Learning from substitutions in a minibinder against 2'-5' RNA ligase

The target is 2'-5' RNA ligase from Streptomyces, shown here as a sequence that may be only one domain of the protein: MNEDTDLGGGESGGEPAAADWPDIPGDTAFTIRVPEADPLVRAAFPAHVTVLYPFLHESRIDTATHHALTGLFAGHDAFTLAFDAFDRYPGVLYLAPWPHAPVTALTKDLTRRWPEAVPYRGIFGAGLAPHLTVANDEGPATQDAAYGALQAELAPALPLSCHVDAVQLIVWDGRRWQDRAEYRLAPRS

The binder is a 63-residue minibinder, and the working design at the outset is: MKEEKIKELEKILQKLAILAYFNYKAMKNDDLSDEEKEKEFKNFIKHFSKYFKKFIKVLKELQ

Here is the predicted structure of the unmutated complex.
């Protein structure tokens, strides 16, 4: 038992805000990698924007599912995300991507085809917009005050932009997220 | 252990705060219809109640 750990949630590299989320090996997610923002994030997992979490358990993703996913993502044009501002919700500092529409279009298409894959299991309703988590503070309010300093430190790195031409399927192995597959978007004309 | 339970309470409290924050933003969002706001509020009550019960359970274990 680790009794001396200052547990602000910094050791786990999982999804933001929902830190008790789910410690089930085989859970999957779709994410957009944003390597331009890697130096900014204060987590073990690289900078990303979540498209859909959770998706199907990996044991349910067979060859036919991969083919359906390939066709689904190929129907979406590649796009550019811009990051020029920080924002917050309780205990979380994040970068808001713009525009939202290409990301939410991917999510909507996935959930229409697999309606059992409800974003964040419905906990946050429709309110959680696309975001790139910089820091997730599960501790007391004094850590929220530290985000002002962190934001000021990181502000010179903005604005950032990211060309998005693929979406990654990642799998939780019980300890870390592992890359499993990549799905290409259509080239812009 | 008492310290572990306090940390667990803090994590649950953050979840409650985030749930309340998103519901507040939804209720103030003029792009949502009254029906959409009612759906969001019912979803909020469902999940907030679940985590609040968990918070109370952990709090009682400290007694």
């Amino acid at each position: 038992m680790n009794e001396d750990t200052d547990l602000g949630g910094g050791e786990s590299g999982g999804e933001p805000a929902a830190a008790d989320w789910p410690d089930i090996p085989g859970d999957t997610a779709f994410t957009i990698r944003v390597p331009e923002a890697d130096p900014l994030v204060r987590a073990a997992f690289p900078a990303h924007v979540t498209v859909l979490y959770p998706f199907l358990h990996e044991s349910r993703i067979d060859t036919a599912t991969h083919h359906a996913l390939t066709g689904l993502f190929a129907g979406h044009d590649a796009f550019t995300l811009a990051f020029d501002a920080f924002d917050r919700y309780p205990g979380v500092l994040y970068l808001a991507p713009w525009p939202h529409a290409p990301v939410t279009a991917l999510t909507k298409d996935l959930t229409r085809r697999w309606p059992e894959a409800v974003p964040y299991r419905g906990i946050f309703g429709a309110g959680l917009a696309p975001h790139l988590t910089v820091a997730n503070d599960e501790g007391p309010a004094t850590q929220d005050a530290a985000y002002g300093a962190l934001q000021a430190e990181l502000a010179p790195a903005l604005p950032l932009s990211c060309h998005v031409d693929a979406v990654q399927l990642i799998v939780w192995d019980g300890r870390r997220w592992q890359d499993r597959a990549e799905y290409r978007l259509a080239p812009r004309s | 252990m008492k310290e572990e339970k306090i940390k667990e309470l803090e994590k649950i409290l953050q979840k409650l705060a985030i749930l309340a924050y998103f519901n507040y933003k939804a209720m103030k969002n003029d792009d949502l219809s009254d029906e959409e706001k009612e759906k969001e509020f019912k979803n909020f009550i469902k999940h907030f109640s679940k985590y609040f019960k968990k918070f109370i359970k952990v709090l009682k274990e400290l007694q």

Every structure and every binding outcome below comes from computation, not from an experiment, so whether any of these designs really binds is unknown.

1. What do K7P and K11S, made together, do to the strength of the complex? Both positions lie in the first half of the binder's helix 1. Lys7 has no steady contact with the target, while Lys11 rests against the target's Glu138 and forms a salt bridge with it. Nothing notable, according to the prediction, and the working design stays as it is. Neither Pro7 nor Ser11 finds a steady contact. Serine is too short and carries no charge to replace the salt bridge, so the likely inference is that this bridge adds little here.

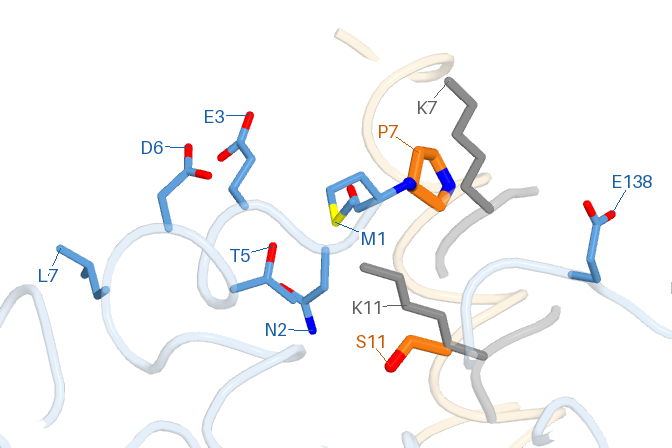
K7P and K11S near the target's Glu138, with the old side chains in gray, the new ones in orange and the target's residues in blue. The close-ups each come from a single predicted structure, whose polar contacts are dashed; the text goes by what most predictions agree on, which may be fewer bonds.

2. Predict the outcome of K7R plus Q14K on complex formation with the target. Lys7 again starts without a steady contact. Gln14, further along helix 1, hydrogen-bonds to the backbone of the target's Pro90 and to Asn136. Complex formation is predicted to be about as favourable as before, so the working design is kept. Arg7 still touches nothing steadily. Lys14 lies against Gly91 and hydrogen-bonds to the backbone of Gly91 and Asn136. Elsewhere, the binder's Tyr51 gains contact with the target's Trp21, and Lys11 no longer rests against Glu138. Probably one polar side chain simply stands in for another at position 14.

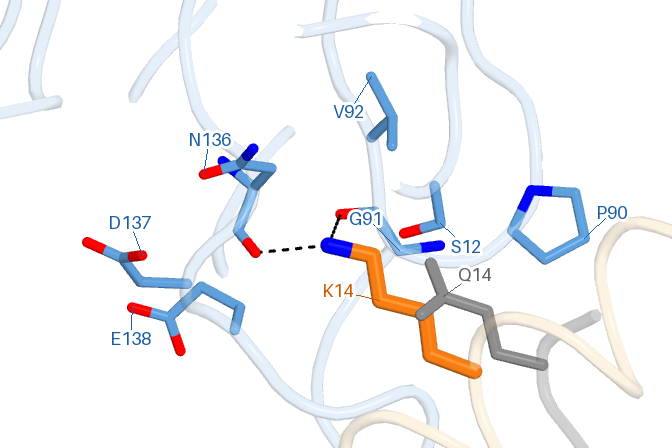
Q14K beside the target's Pro90, Gly91 and Asn136.

3. What's the binding verdict on F22G? Phe22 sits in helix 1 and lies against four target residues: Tyr89, Phe124, Gly127 and Leu128. Unfavorable: weaker binding is predicted, and Phe22 stays in the working design. With glycine there, the model no longer settles on a trustworthy placement for the binder, so no new contacts can be read. A reasonable inference is that removing a large aromatic side chain leaves an apolar patch of the target uncovered.

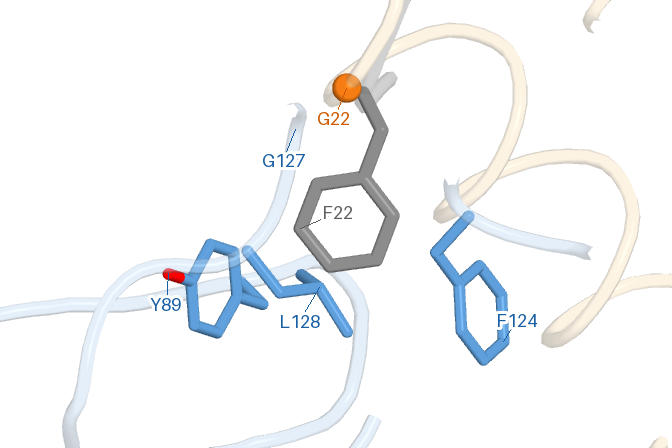
F22G beside the target's Tyr89, Phe124, Gly127 and Leu128.

4. After H47Q, how well does this binder bind? His47 is in helix 2, where it rests against the target's Ile123. Probably about as well as before, so the substitution is not carried forward. Gln47 keeps the same contact with Ile123. Both side chains are polar and of middling size, which may be why the exchange goes almost unnoticed.

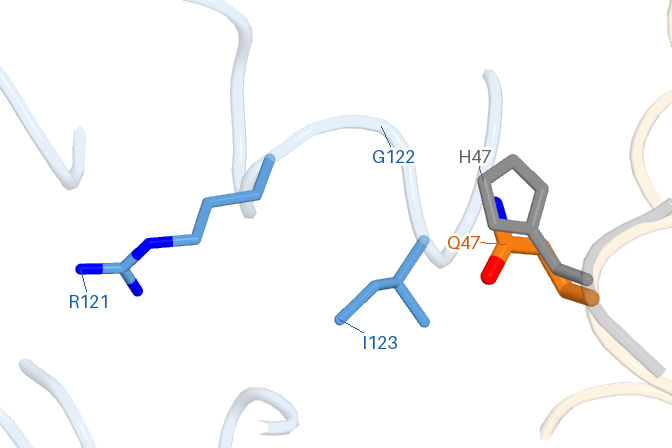
H47Q beside the target's Arg121, Gly122 and Ile123.

5. Categorise M1S: affinity-enhancing, affinity-reducing, or affinity-neutral. Met1 is at the binder's loose N-terminal end and has no steady contact with the target. Affinity-neutral, by prediction, and the working design is unchanged. Ser1 makes no steady contact either. Two contacts elsewhere do disappear: Lys11 leaves Glu138, and Tyr21 loses its hydrogen bond to the backbone of Arg88. Since the substituted residue is not at the interface, its contacts do not explain those losses.

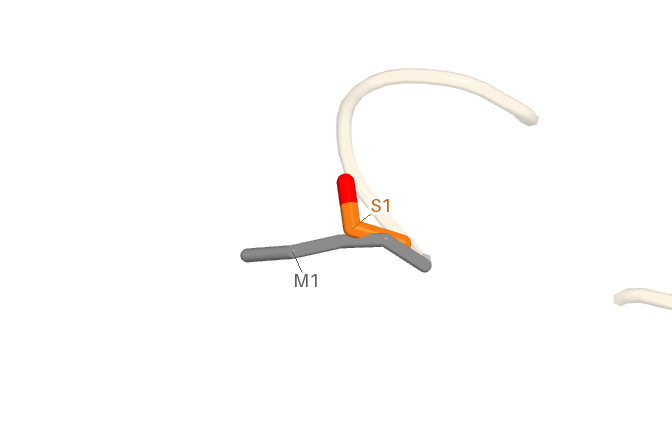
M1S, with the old binder laid onto the new pose and no target residue close enough to be drawn.

6. What do K11W and K15I, made together, do to the strength of the complex? Both residues are in helix 1, and both begin with salt bridges, Lys11 to the target's Glu138 and Lys15 to its Asp20. Nothing notable is predicted, and both lysines remain in the working design. The binder shifts on the target, Trp11 only grazes Glu3 and Asp4, and Ile15 finds no steady contact. Two salt bridges go without a predicted penalty, which suggests that they contribute modestly at most.

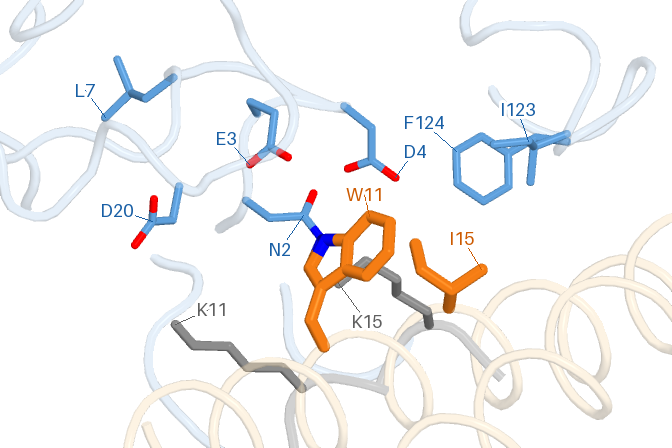
K11W and K15I near the target's Glu3, Asp4, Asp20 and Phe124.

7. Predict the outcome of K15L on complex formation with the target. This time position 15 changes alone, and Lys15 once more gives up its salt bridge with Asp20. Complex formation is predicted to be strongly favoured, a large gain, and K15L enters the working design. The binder shifts, and Leu15 comes to rest against the target's Ala18 and Phe124, while Tyr21 loses its hydrogen bond to the backbone of Arg88. The likely reason is that an apolar side chain suits these apolar neighbours. The isoleucine of the previous step, paired with K11W, did not reach them.

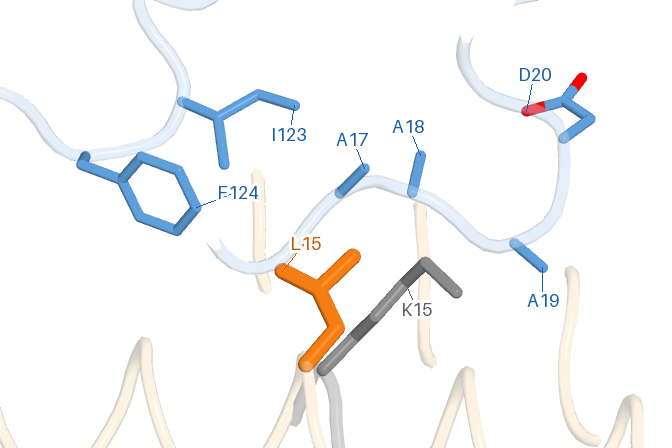
K15L beside the target's Ala18, Asp20 and Phe124.

8. What's the binding verdict on I18Q together with L19I? In the working design, Ile18 touches the target's Pro16, Tyr89, Pro90 and Phe124, and its neighbour Leu19 touches Ile123 and Phe124. Favorable: stronger binding is predicted, and both substitutions are carried forward. Gln18 stays against Tyr89 and Pro90 and adds a hydrogen bond to the backbone of Pro90. Ile19 keeps both of Leu19's contacts. The binder also shifts: Gln14 now rests against Pro90 and Gly91 but loses its hydrogen bonds to Pro90 and Asn136, Glu40 gains Gly125, and Asn43 loses a hydrogen bond to the backbone of Ile123. The new bond from Gln18 may help, but the pair was never separated.

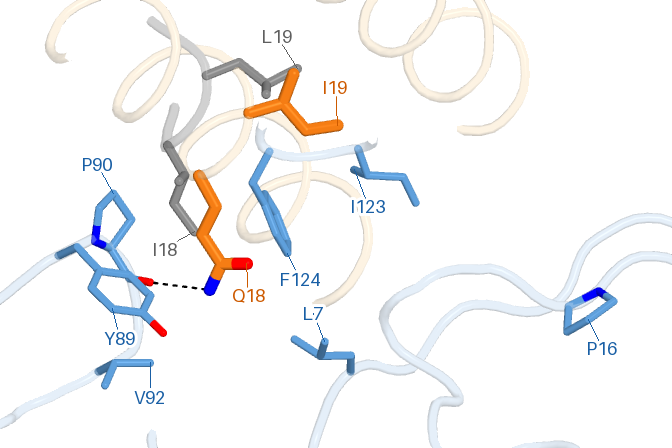
I18Q and L19I beside the target's Pro16, Tyr89, Pro90, Ile123 and Phe124.

9. After Q14A and Y21D, how well does this binder bind? Gln14 now lies against the target's Pro90 and Gly91 and hydrogen-bonds to Gln143. Tyr21, also in helix 1, lies against Tyr89 and Pro90. Probably far less well than before, so neither substitution is kept. The model finds no dependable placement for this variant, and new contacts cannot be read. Aspartate brings a charge where an aromatic ring met largely apolar surface, which is a plausible cause, though the two changes cannot be told apart here.

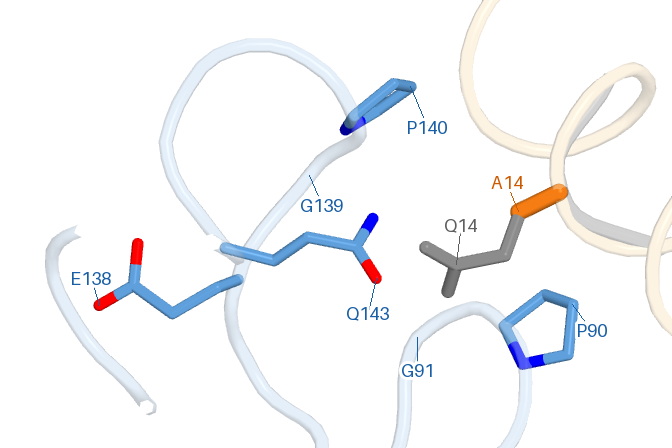
Q14A beside the target's Pro90, Gly91 and Gln143, with the variant laid onto the earlier design's pose.

10. Categorise A26G: affinity-enhancing, affinity-reducing, or affinity-neutral. Ala26 lies towards the end of helix 1 and only brushes the target's Gly127. Affinity-reducing, the prediction says, and Ala26 stays in the working design. Gly26 brushes Ala126 and Gly127, the binder shifts, Asn23 gains a hydrogen bond to the backbone of Ile123, and Glu40 loses its contact with Gly125. These contacts hardly account for the drop. Glycine does make a helix more flexible, and that may be the cost.

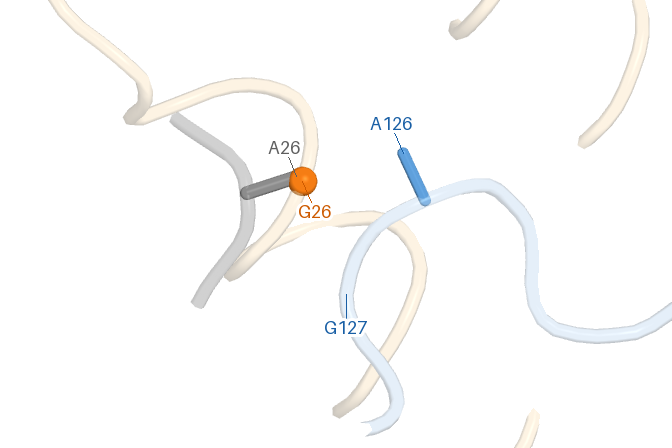
A26G beside the target's Ala126 and Gly127.

11. What do E10F and K54E, made together, do to the strength of the complex? Glu10, in helix 1, rests against the target's Pro140. Lys54, in helix 2, forms a salt bridge with the target's Glu11. Together they are predicted to weaken it, and the working design stands. The binder shifts, and neither Phe10 nor Glu54 holds a steady contact. Glu54 has the same negative charge as Glu11, so an attraction has been removed, but how much of the loss belongs to each substitution is unknown.

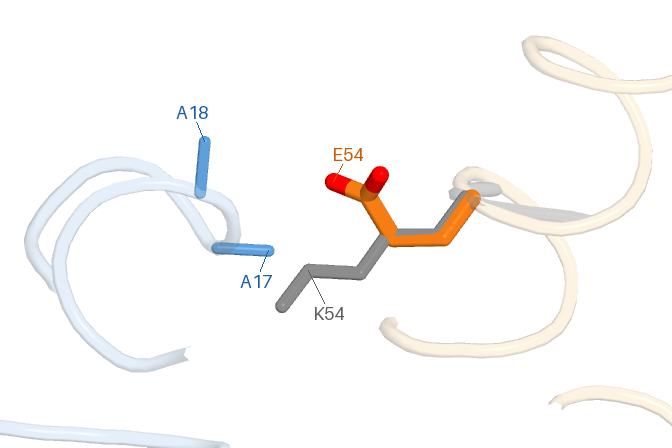
K54E near the target's Ala17 and Ala18, with the old binder laid onto the new pose.

12. Predict the outcome of E40Q on complex formation with the target. Glu40, in helix 2, lies against the target's Gly125 and Ala126 and hydrogen-bonds to the backbone of Ala126. The substitution is predicted to leave complex formation essentially unaffected, and glutamate is retained. Gln40 keeps the hydrogen bond and the contact with Gly125, losing only its contact with Ala126's side. The inference is that this position needs a polar group more than a negative charge.

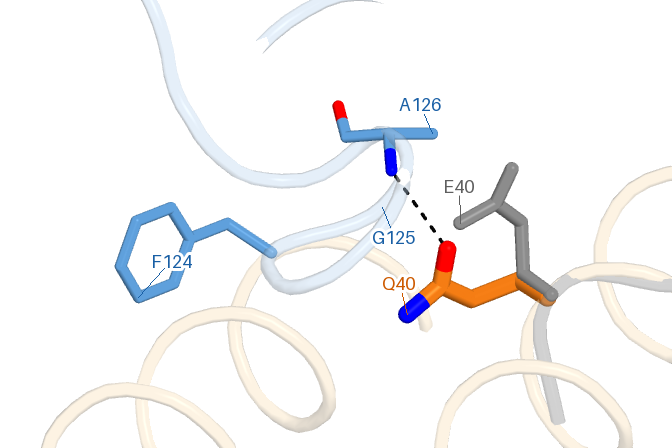
E40Q beside the target's Phe124, Gly125 and Ala126.

13. What's the binding verdict on I12P together with Q14T? Ile12, in helix 1, has no steady contact with the target. Gln14 touches Pro90 and Gly91 and hydrogen-bonds to Gln143. Favorable: stronger binding is predicted, and both substitutions join the working design. Pro12 still touches nothing steadily, and the shorter Thr14 merely grazes Pro90, Gly91 and Pro140. The one clear gain is nearby, where Leu13 now rests against Pro140. That apolar contact may help, but it seems a small return for what Gln14 gives up, so the contacts do not fully explain the result.

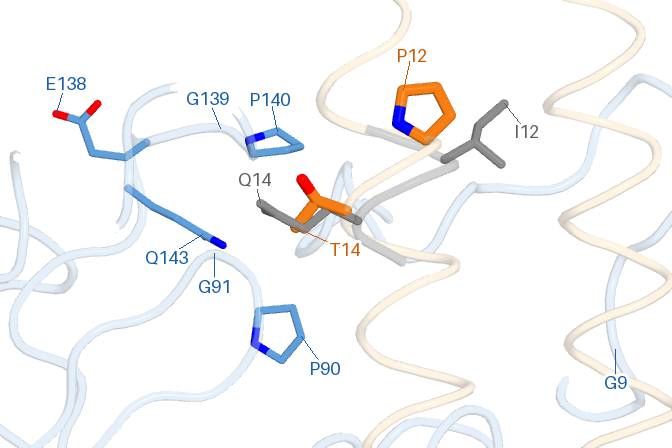
I12P and Q14T near the target's Pro90, Gly91, Pro140 and Gln143.

14. After L13W and Q18F, how well does this binder bind? Leu13 rests against the target's Pro140. Gln18 touches Tyr89, Pro90 and Phe124 and hydrogen-bonds to the backbone of Pro90. Probably much less well than before, and both substitutions are dropped. Yet Phe18 touches more of the target than Gln18 did: Pro16, Tyr89, Pro90, Val92, Phe124 and Leu128. Trp13 only skims Pro140, Glu10 gains Gly139, and Glu40 leaves Gly125 and Ala126. Phenylalanine cannot replace glutamine's side-chain hydrogen bond, which may be part of the cost, though tryptophan may share the blame.

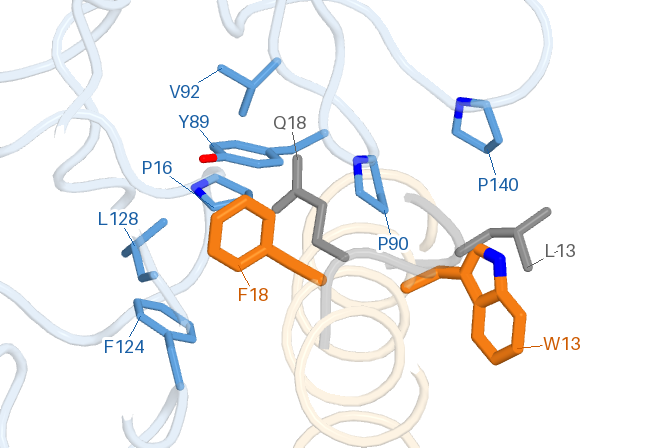
L13W and Q18F beside the target's Pro16, Tyr89, Pro90, Phe124 and Pro140.

15. Categorise E40Q plus H47Q: affinity-enhancing, affinity-reducing, or affinity-neutral. Both positions are in helix 2. Glu40 lies against the target's Gly125 and Ala126 with a hydrogen bond to the backbone of Ala126, and His47 lies against Gly122 and Ile123. Affinity-neutral is the prediction, and the working design is unchanged. Gln40 keeps its hydrogen bond and Gly125, and Gln47 keeps both of histidine's contacts. Each polar side chain again seems to be an adequate substitute for the other.

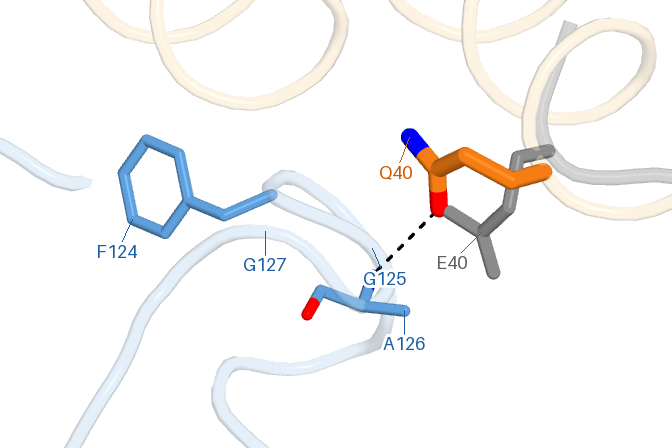
E40Q beside the target's Gly125 and Ala126.

16. What do A26G and H47F, made together, do to the strength of the complex? Ala26 brushes the target's Gly127, and His47 lies against Gly122 and Ile123. They are predicted to weaken it, so neither is adopted. Phe47 holds the same two contacts and Gly26 still brushes Gly127, but the binder shifts. Glu10 trades Pro140 for Gly139, Thr14 gains Pro140 as Leu13 loses it, Asn23 gains a hydrogen bond to the backbone of Ile123, and Gln18 loses Phe124. A26G was also unfavorable alone in an earlier background, so it may well be responsible here; the effect of Phe47 remains unclear.

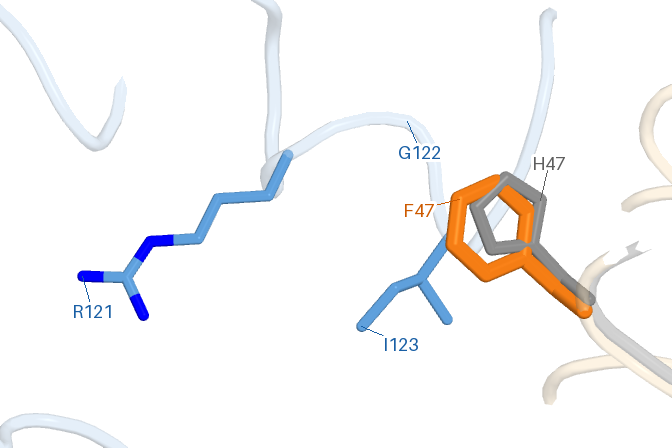
H47F beside the target's Arg121, Gly122 and Ile123.

17. Predict the outcome of K11D plus A26T on complex formation with the target. Lys11 now only skims the target's Ala19, and Ala26 brushes Gly127. Complex formation is predicted to be neither helped nor harmed to any real degree, and the working design is kept. Asp11 has no steady contact. Thr26 hydrogen-bonds to the backbone of Gly127, the binder shifts, and Lys54 forms a salt bridge with Asp20. The added polar contacts bring no predicted gain, and the contacts do not say why.

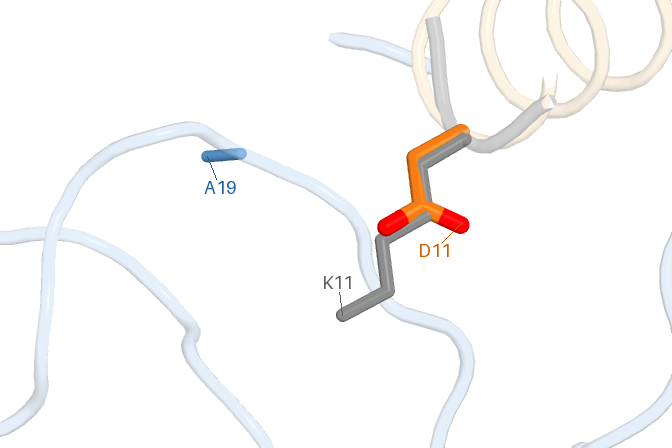
K11D beside the target's Ala19.

The best design is therefore the one reached at step 13, which carries K15L, I18Q, L19I, I12P and Q14T and is predicted to bind far better than the starting design: MKEEKIKELEKPLTLLAQIAYFNYKAMKNDDLSDEEKEKEFKNFIKHFSKYFKKFIKVLKELQ

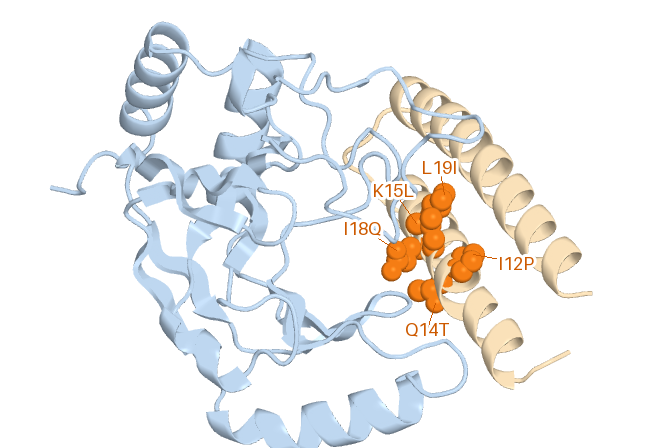
The whole final complex, with the target in pale blue, the binder in pale orange and the side chains that differ from the start as orange spheres.

What, then, does this target want from a binder? The predictions favor a helix 1 that presents a mostly apolar face to the target's Tyr89, Pro90, Ile123 and Phe124. Phe22 should stay large and aromatic, since glycine there is costly. Tyr21 is probably best left aromatic, although aspartate was tried only alongside Q14A. Position 15 gives the clearest lesson: leucine, tested alone, brings a large predicted gain by meeting Ala18 and Phe124. Isoleucine showed no such gain, but only in company with K11W.

Position 18 appears to suit a side chain that can touch Tyr89 and Pro90 and also hydrogen-bond to the backbone of Pro90. Glutamine does both, though it arrived with L19I, and phenylalanine failed only alongside L13W. Position 19 accepts isoleucine against Ile123 and Phe124. Leu13 is worth keeping near Pro140, with the same doubt about its tryptophan partner test. Position 14 tolerates lysine and threonine in the pairs tried, so no single side chain is clearly required.

In helix 2, positions 40 and 47 need polar side chains of moderate size, and glutamine serves at both. Asn43, which hydrogen-bonds to the backbone of Gly122, and Tyr51, which lies against Ile123, also belong to the final interface but were never varied.

The predictions advise against glycine at positions 22 and 26, and urge caution with a negative charge at 54, where the evidence is shared with E10F. They also give little reason to invest in positions 1, 7 and 11, where every change tried was neutral. Above all, more contact is not always better: a well-placed polar group can matter as much as added apolar surface.